# Antibody variants against a Bacillales cobalamin biosynthesis protein

An exposed leucine, flanked by acidic residues near the end of a helix, marks this site on a cobalamin biosynthesis protein from Bacillales. The starting antibody Fv surrounds it with loops from the heavy chain (HC) and light chain (LC).

Target: MTTWNLKGTKSHLFICNGSSCMRKGGEEVTQAVRDEIGLLGLDEEVHTTRTRCNGRCKDACVVIAYPEGTWYRVDSPEIGRQIVRDMHEPILETHKVYQFVNGEMSPNPAASALVGISKKK

Starting design: VH: EVQLVQSGAEVKKPGESLKISCKGSGYTFTDHYIGWVRQMPGKGLEWMGIINPGDSDTRYSPSFQGQVTISADKSISTAYLQWSSLKASDTAMYYCARKLREGNGPNSFEYWGQGTLVTVSS VL: QSVLTQPPSVSGAPGQRVTISCTGSSSKIRAGSSVHWYQQLPGTAPKLLIYGNDKRPSGVPDRFSGSKSGTSASLAITGLQSEDEADYYCQSIDSSLQALVFGGGTKLTVL

Predicted structure:
């Protein structure tokens, strides 16, 4: 049981540990992200949280970055490490499945993102 | 119980090759980076590099890049430090250590091997 | 190149408090990176004493404490005992090299 001091945090990464993401290597992604944060000396600037399902199971494993609000499809530990290193790499663009455009979340065409099931009944 | 057991002391001549080992037990070997640390006689600790045995992600200190090879064989839970051509200045104690993994993974080493003394002399 | 600077030696009498400093040199120790401390008793491997600036592993007495402000860190030992006589190393990351680095070490003598 831990209560972290979050003062000075500049980025918050939410790492999906829901069932689908865990079957697709979510634990390995979580550890790769956390290890990279430490290896780059960012452990007081970047905070990570393990979440349950985020409702984008076809994009497993999901990592969400704040404050930007970008949702990533992370299909290997190395993509997880890359998120920590450099968020503007061309390969990361094809992994950004959803992002905010003009204040609204939109699927990113560059990532061939699935729109998903309508929430309207 | 977590243990890192290193291979025994070595006495070598300049120009010879050497590979020393670090066997991990009491934990899932592929879950943790293993680092190598040099301590020359009467001197302080120097970080040489680390390896993740799970995917072979390997990082070297600039001072040791190209001077040594760090590797692992996950089938026998063993990490290695290797020289192709030893120099007298390689005489030192060499430790392996397991990187701590807690929260936003700090860069500390929580478990250490007993050390391997390497002596290189004409 | 990046160096973590520690005093070469410190001393204290039994029961006293000593501090050991660890300061970033002209290299770039990130303000957001943690500092860790190790104790090395004579003839033994290093032992993790403090991690994440101020956290103690299980089994380390609470008379050992750590703190950090910016690029400067401090290890404090209270209630000094003869078995505390050892070498102490700080460790962090050199941001410019993206490499883990140790301080030069401090020999603690208990008088």
């Amino acid at each position: 049981m831990t209560t972290w001091n979050l003062k000075g945090t500049k980025s918050h990464l939410f790492i999906c540990n829901g069932s689908s993401c865990m079957r697709k290597g979510g634990e390995e992604v979580t550890q790769a992200v956390r290890d990279e944060i430490g290896l780059l000396g960012l452990d007081e600037e970047v905070h990570t949280t393990r979440t349950r399902c985020n409702g984008r199971c076809k994009d497993a494993c999901v990592v969400i970055a704040y404050p930007e609000g970008t949702w990533y499809r992370v299909d290997s530990p190395e993509i997880g490490r890359q998120i920590v290193r450099d968020m503007h790499e061309p390969i990361l663009e094809t992994h950004k499945v959803y992002q905010f455009v003009n204040g609204e979340m939109s699927p990113n065409p560059a990532a061939s993102a699935l729109v998903g099931i309508s929430k309207k009944k | 119980e977590v243990q890192l057991v290193q291979s025994g002391a070595e006495v070598k001549k300049p120009g010879e090759s050497l590979k020393i080992s670090c066997k991990g037990s009491g934990y899932t070997f592929t879950d943790h980076y293993i680092g190598w640390v040099r301590q020359m006689p009467g001197k302080g600790l120097e970080w040489m590099g680390i390896i993740n045995p799970g995917d072979s992600d390997t990082r070297y200190s600039p001072s040791f890049q190209g001077q040594v090879t760090i590797s692992a064989d996950k089938s026998i839970s063993t990490a290695y430090l290797q020289w192709s051509s030893l120099k007298a200045s390689d005489t030192a104690m060499y430790y392996c250590a397991r990187k701590l993994r807690e929260g936003n993974g700090p860069n500390s080493f929580e478990y250490w091997g007993q050390g391997t003394l390497v002596t290189v002399s004409s | 190149q990046s160096v973590l600077t520690q005093p070469p030696s410190v001393s204290g009498a039994p029961g006293q408090r000593v501090t050991i400093s660890c300061t970033g040199s002209s290299s770039k120790i990130r303000a957001g990176s943690s500092v860790h401390w190790y104790q090395q008793l004579p003839g033994t491997a290093p032992k993790l004493l403090i991690y994440g600036n101020d956290k103690r592993p299980s089994g380390v007495p609470d008379r050992f404490s750590g703190s950090k402000s910016g690029t400067s860190a401090s290890l404090a030992i209270t209630g000094l005992q003869s078995e505390d006589e050892a070498d102490y190393y700080c460790q962090s990351i050199d941001s410019s090299l993206q490499a883990l680095v140790f301080g030069g070490g401090t020999k603690l003598t208990v008088l």

All structures and binding outcomes here are computed, not measured. Numbering is sequential along each chain, and residues without an HC or LC prefix belong to the target. Each round modifies the baseline, the best design so far.

## Round 1: HC Y33F + HC R101P

HC Y33F + HC R101P yields a binder predicted to grip the target less firmly than the baseline. Originally, HC Y33 rests against D35 and L39, while HC R101 forms a salt bridge with E27 and hydrogen-bonds to Q31. The variant cannot be placed reliably, but proline may remove those polar contacts and distort CDR-H3.

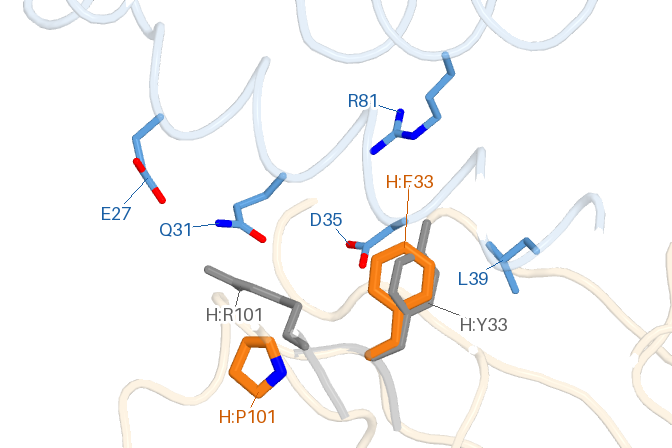
HC Y33F + HC R101P overlaid on the baseline pose near E27, Q31, D35 and L39, with old side chains gray, new ones orange and target residues blue. These views use one predicted model apiece and draw its polar contacts as dashes; the text follows the consensus of the predictions, so the two can differ.

## Round 2: HC D31S + HC K99F

The HC D31S + HC K99F variant is predicted to bind better and becomes the baseline. In CDR-H3, HC F99 trades a salt bridge with D35 for packing against L39, while HC S31 only grazes Q31. Covering the leucine plausibly outweighs the lost charge pair, although neither change is tested alone.

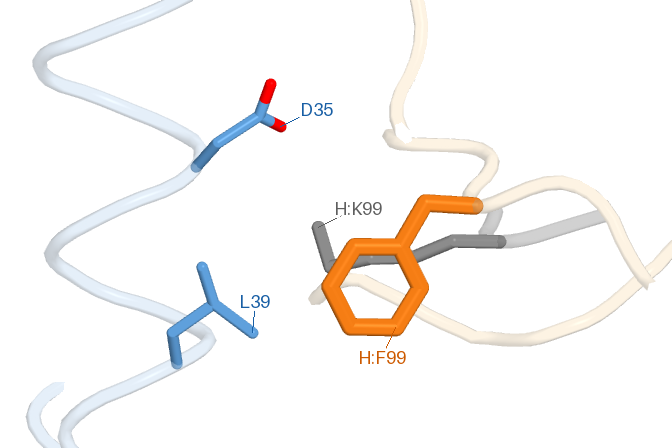
HC K99F with D35 and L39.

## Round 3: HC N104D + LC N53Y

HC N104D + LC N53Y weakens predicted binding. HC N104 hydrogen-bonds to W4 and the T48 backbone, whereas aspartate simply lies against W4 and H47. In CDR-L2, tyrosine loses the LC N53 hydrogen bond to E44. Both positions seem to suit a compact amide that can donate hydrogen bonds.

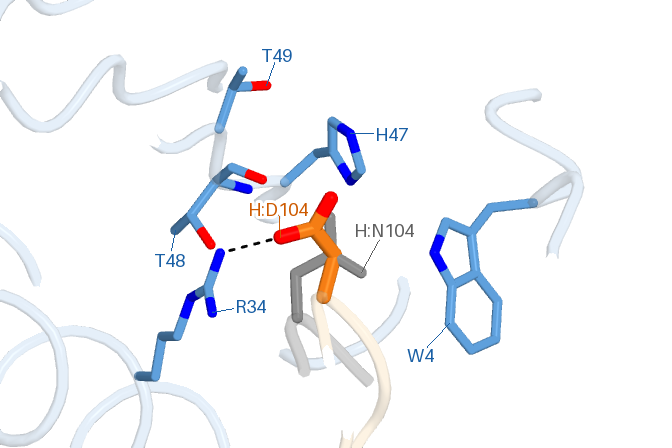
HC N104D with W4, H47 and T48.

## Round 4: LC S34N + LC S95M

LC S34N + LC S95M yields a binder expected to hold the target far less firmly. In the baseline, LC S34 hydrogen-bonds to D43 and LC S95 brushes L40. Larger side chains may crowd this edge, but no dependable structure supports that explanation.

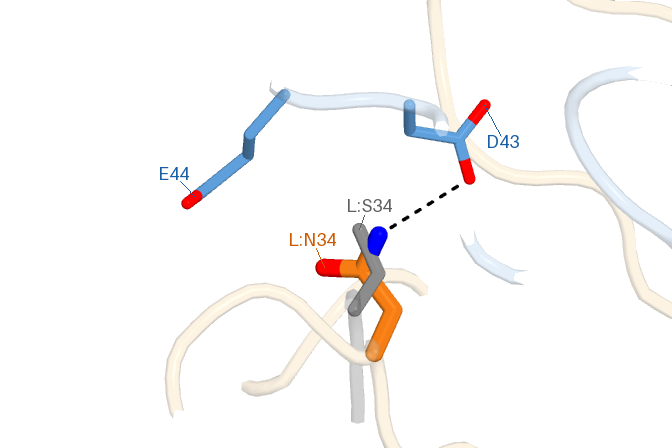
LC S34N with D43 and E44.

## Round 5: HC R59E + HC P106K

For HC R59E + HC P106K, the prediction is much worse binding. HC R59 in CDR-H2 pairs with E36 despite lying near R81 and R85, and HC P106 sits against D43. The new pose is uncertain; glutamate could repel E36, and losing proline could loosen CDR-H3.

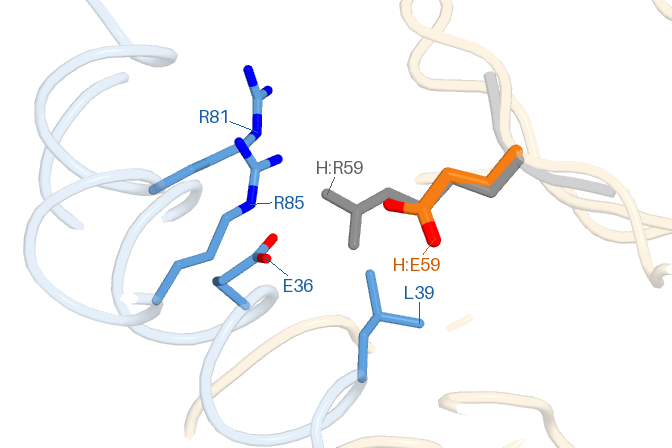
HC R59E overlaid on the baseline pose near E36, R81 and R85.

## Round 6: HC G105R + LC L100P

HC G105R + LC L100P sharply weakens modelled binding. HC G105 only skims W4, as LC L100 does L39, and the variant has no trustworthy pose, so contacts do not explain the loss. Arginine's bulk or proline's backbone constraint may disturb the loops.

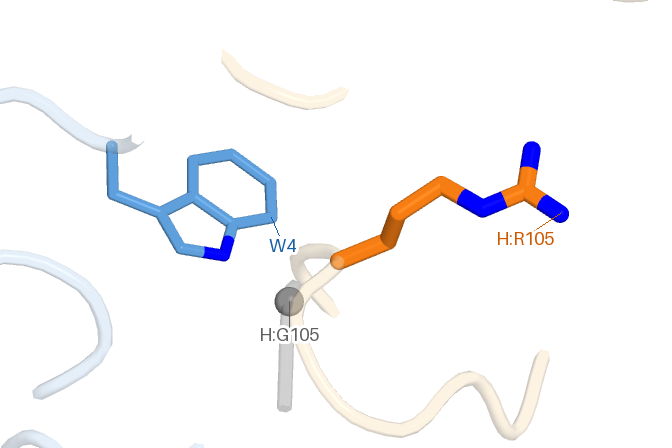
HC G105R with W4.

## Round 7: HC N107S + LC L100Q

HC N107S + LC L100Q yields a binder predicted to grip more firmly, and both changes are kept. HC N107 hydrogen-bonds to D35, whereas serine settles against G38. LC Q100 remains marginal to L39. HC F99 also gains packing with D35 and G38, suggesting that a smaller neighbour lets CDR-H3 fit the helix more closely, although LC S34 loses its bond to D43.

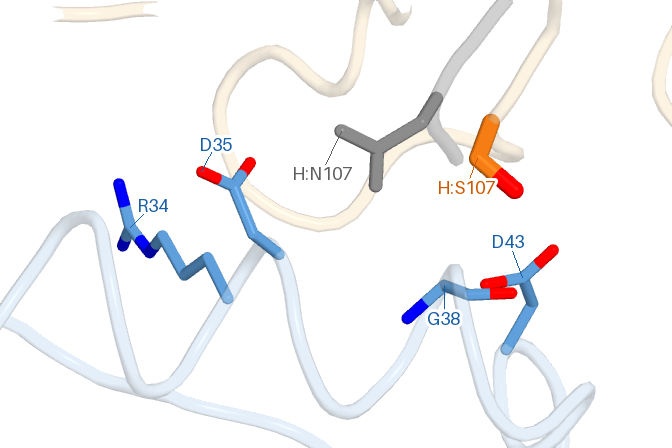
HC N107S with D35, G38 and D43.

## Round 8: HC R59A + HC G105R

The HC R59A + HC G105R variant is computed to bind far worse. Alanine cannot maintain the E36 salt bridge, and arginine again replaces a glycine close to W4. With the pose unresolved, either change could be responsible.

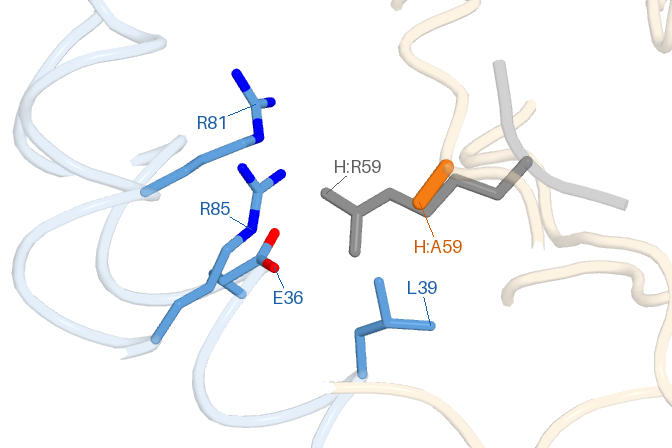
HC R59A with E36, R81 and R85.

## Round 9: HC Y33N + LC I93Y

HC Y33N + LC I93Y reduces predicted binding. HC Y33 in CDR-H1 covers D35 and L39 and hydrogen-bonds to R81; asparagine offers only a hydrogen bond to D35. LC Y93 keeps isoleucine's contacts with L40 and G41 and adds L39, which may not compensate for the missing HC ring.

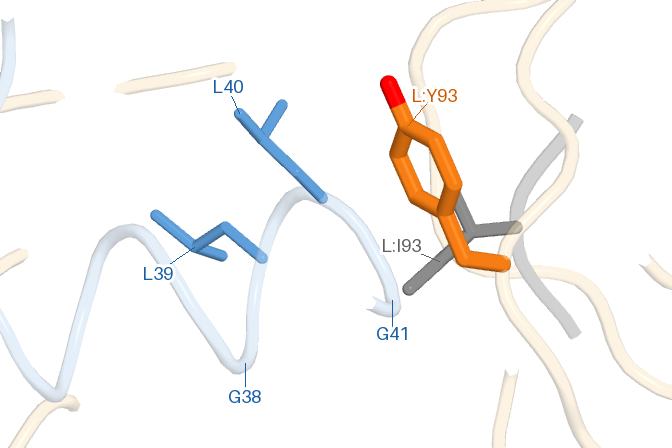
LC I93Y with L39, L40 and G41.

## Round 10: LC S34T

LC S34T yields a binder modelled to grip more firmly, and it becomes the baseline. Where serine scarcely reaches D43, threonine packs against it and forms a backbone-to-backbone hydrogen bond with G41. New hydrogen bonds also join HC S107 to D43 and LC Q100 to the L39 backbone. The added methyl group probably helps seat CDR-L1 against this target loop.

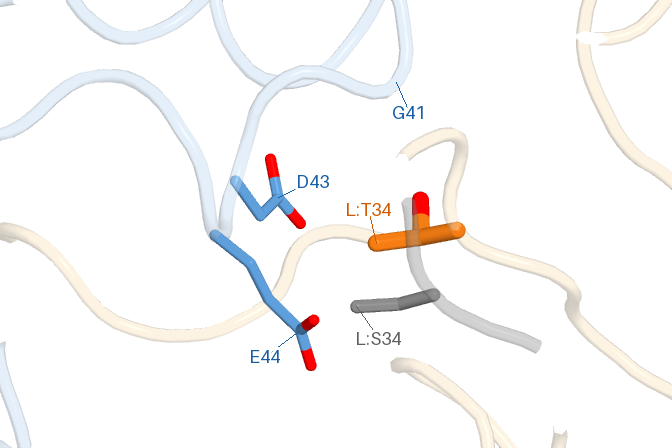
LC S34T with G41, D43 and E44.

## Round 11: HC F99N + LC Q98W

For HC F99N + LC Q98W, predicted binding is far worse. HC F99 spans D35, G38 and L39, but asparagine makes no stable contact. LC W98 contacts L40, as glutamine does. Loss of the phenyl ring is therefore the likelier cause, though it is not isolated.

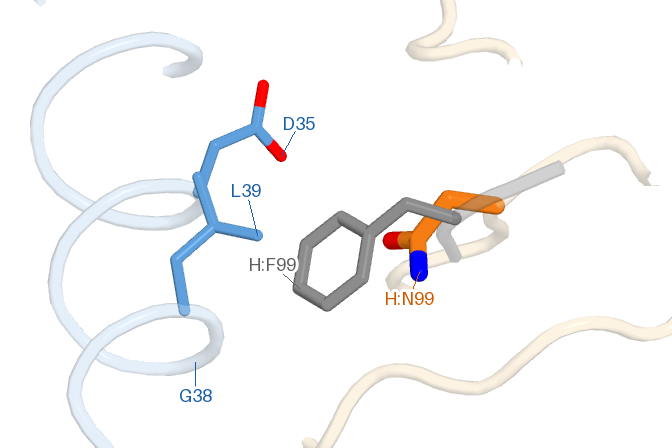
HC F99N with D35, G38 and L39.

## Round 12: HC R101G + HC N104S

HC R101G + HC N104S greatly weakens computed binding. By now HC R101 lies along R34 and I37 and pairs with D43, while HC N104 contacts W4 and H47 and hydrogen-bonds to T48. No reliable pose emerges; the shorter residues presumably cannot reach these partners.

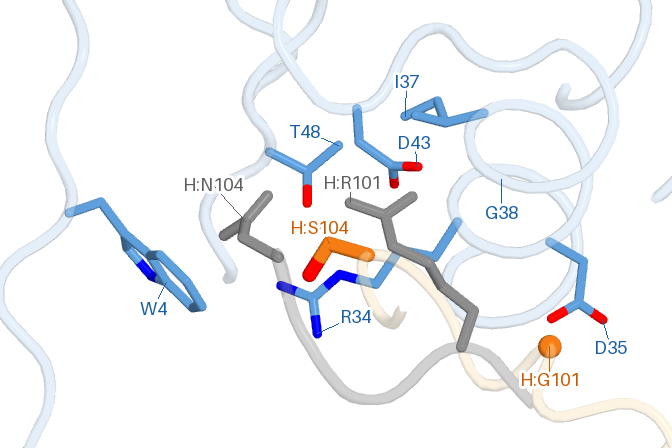
HC R101G + HC N104S with W4, R34, D43 and T48.

## Round 13: HC R101K + HC G105V

HC R101K + HC G105V yields a binder predicted to hold more firmly, and both changes carry forward. Lysine preserves the D43 salt bridge and R34 packing, and contacts D35 instead of I37. Valine rests against W4, which glycine hardly touches. The pair appears to add nonpolar contact while retaining a useful charge.

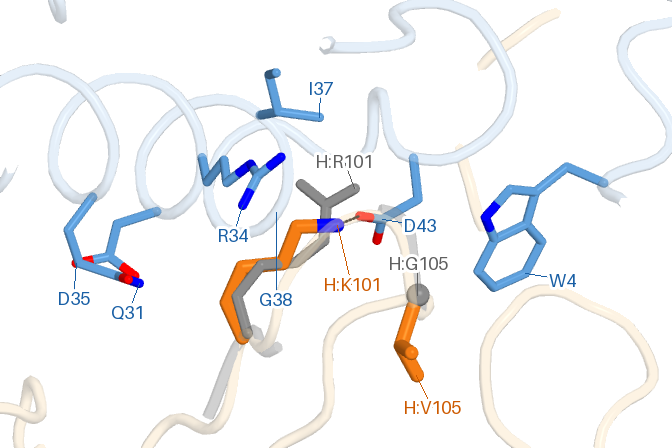
HC R101K + HC G105V with W4, R34, D35 and D43.

## Round 14: HC Y33E + HC R59E

The HC Y33E + HC R59E variant is expected to bind much worse. It removes a ring that covers D35 and L39, along with the arginine paired with E36. Its placement is uncertain, but repulsion between the new carboxylates and the helix's acidic residues is plausible.

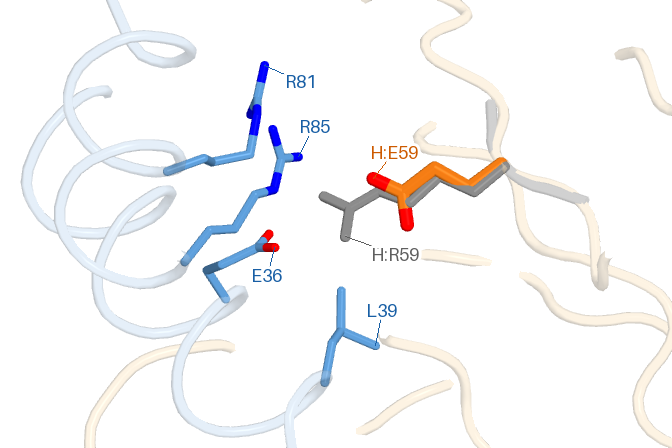
HC R59E overlaid on the baseline pose near E36, L39, R81 and R85.

## Final design and target preferences

The round 13 design is best overall, with a confidently modelled interface and far better predicted binding than the start. It carries HC D31S + HC K99F + HC R101K + HC G105V + HC N107S + LC S34T + LC L100Q.

Final design: VH: EVQLVQSGAEVKKPGESLKISCKGSGYTFTSHYIGWVRQMPGKGLEWMGIINPGDSDTRYSPSFQGQVTISADKSISTAYLQWSSLKASDTAMYYCARFLKEGNVPSSFEYWGQGTLVTVSS VL: QSVLTQPPSVSGAPGQRVTISCTGSSSKIRAGSTVHWYQQLPGTAPKLLIYGNDKRPSGVPDRFSGSKSGTSASLAITGLQSEDEADYYCQSIDSSLQAQVFGGGTKLTVL

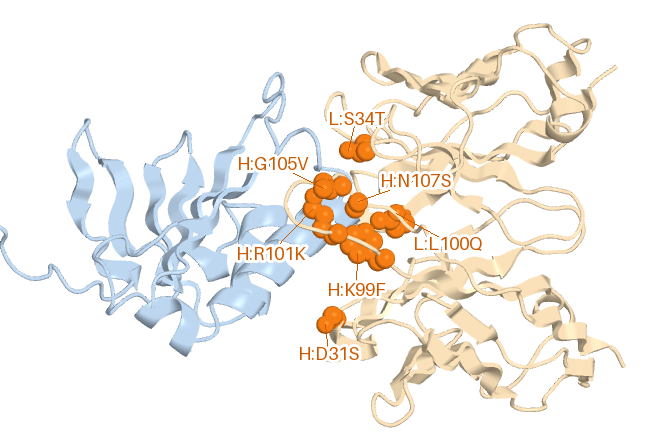
The final complex, with the target pale blue, the binder pale orange and changed side chains as orange spheres.

The predictions favor aromatic cover over D35 and L39 from HC Y33 and HC F99, with positive charges at HC 59 and HC 101 facing E36 and D43. Compact residues suit the close approaches: HC S107 at G38, LC T34 at G41 and HC V105 at W4. Amides at HC 104 and LC 53 supply hydrogen bonds to T48 and E44.

The predictions disfavor variants that strip those rings or charges, replace those amides, put arginine at HC 105 or asparagine at LC 34, or introduce proline at HC 101 or LC 100. Only LC S34T is tested alone, so the other preferences are inferred from paired changes.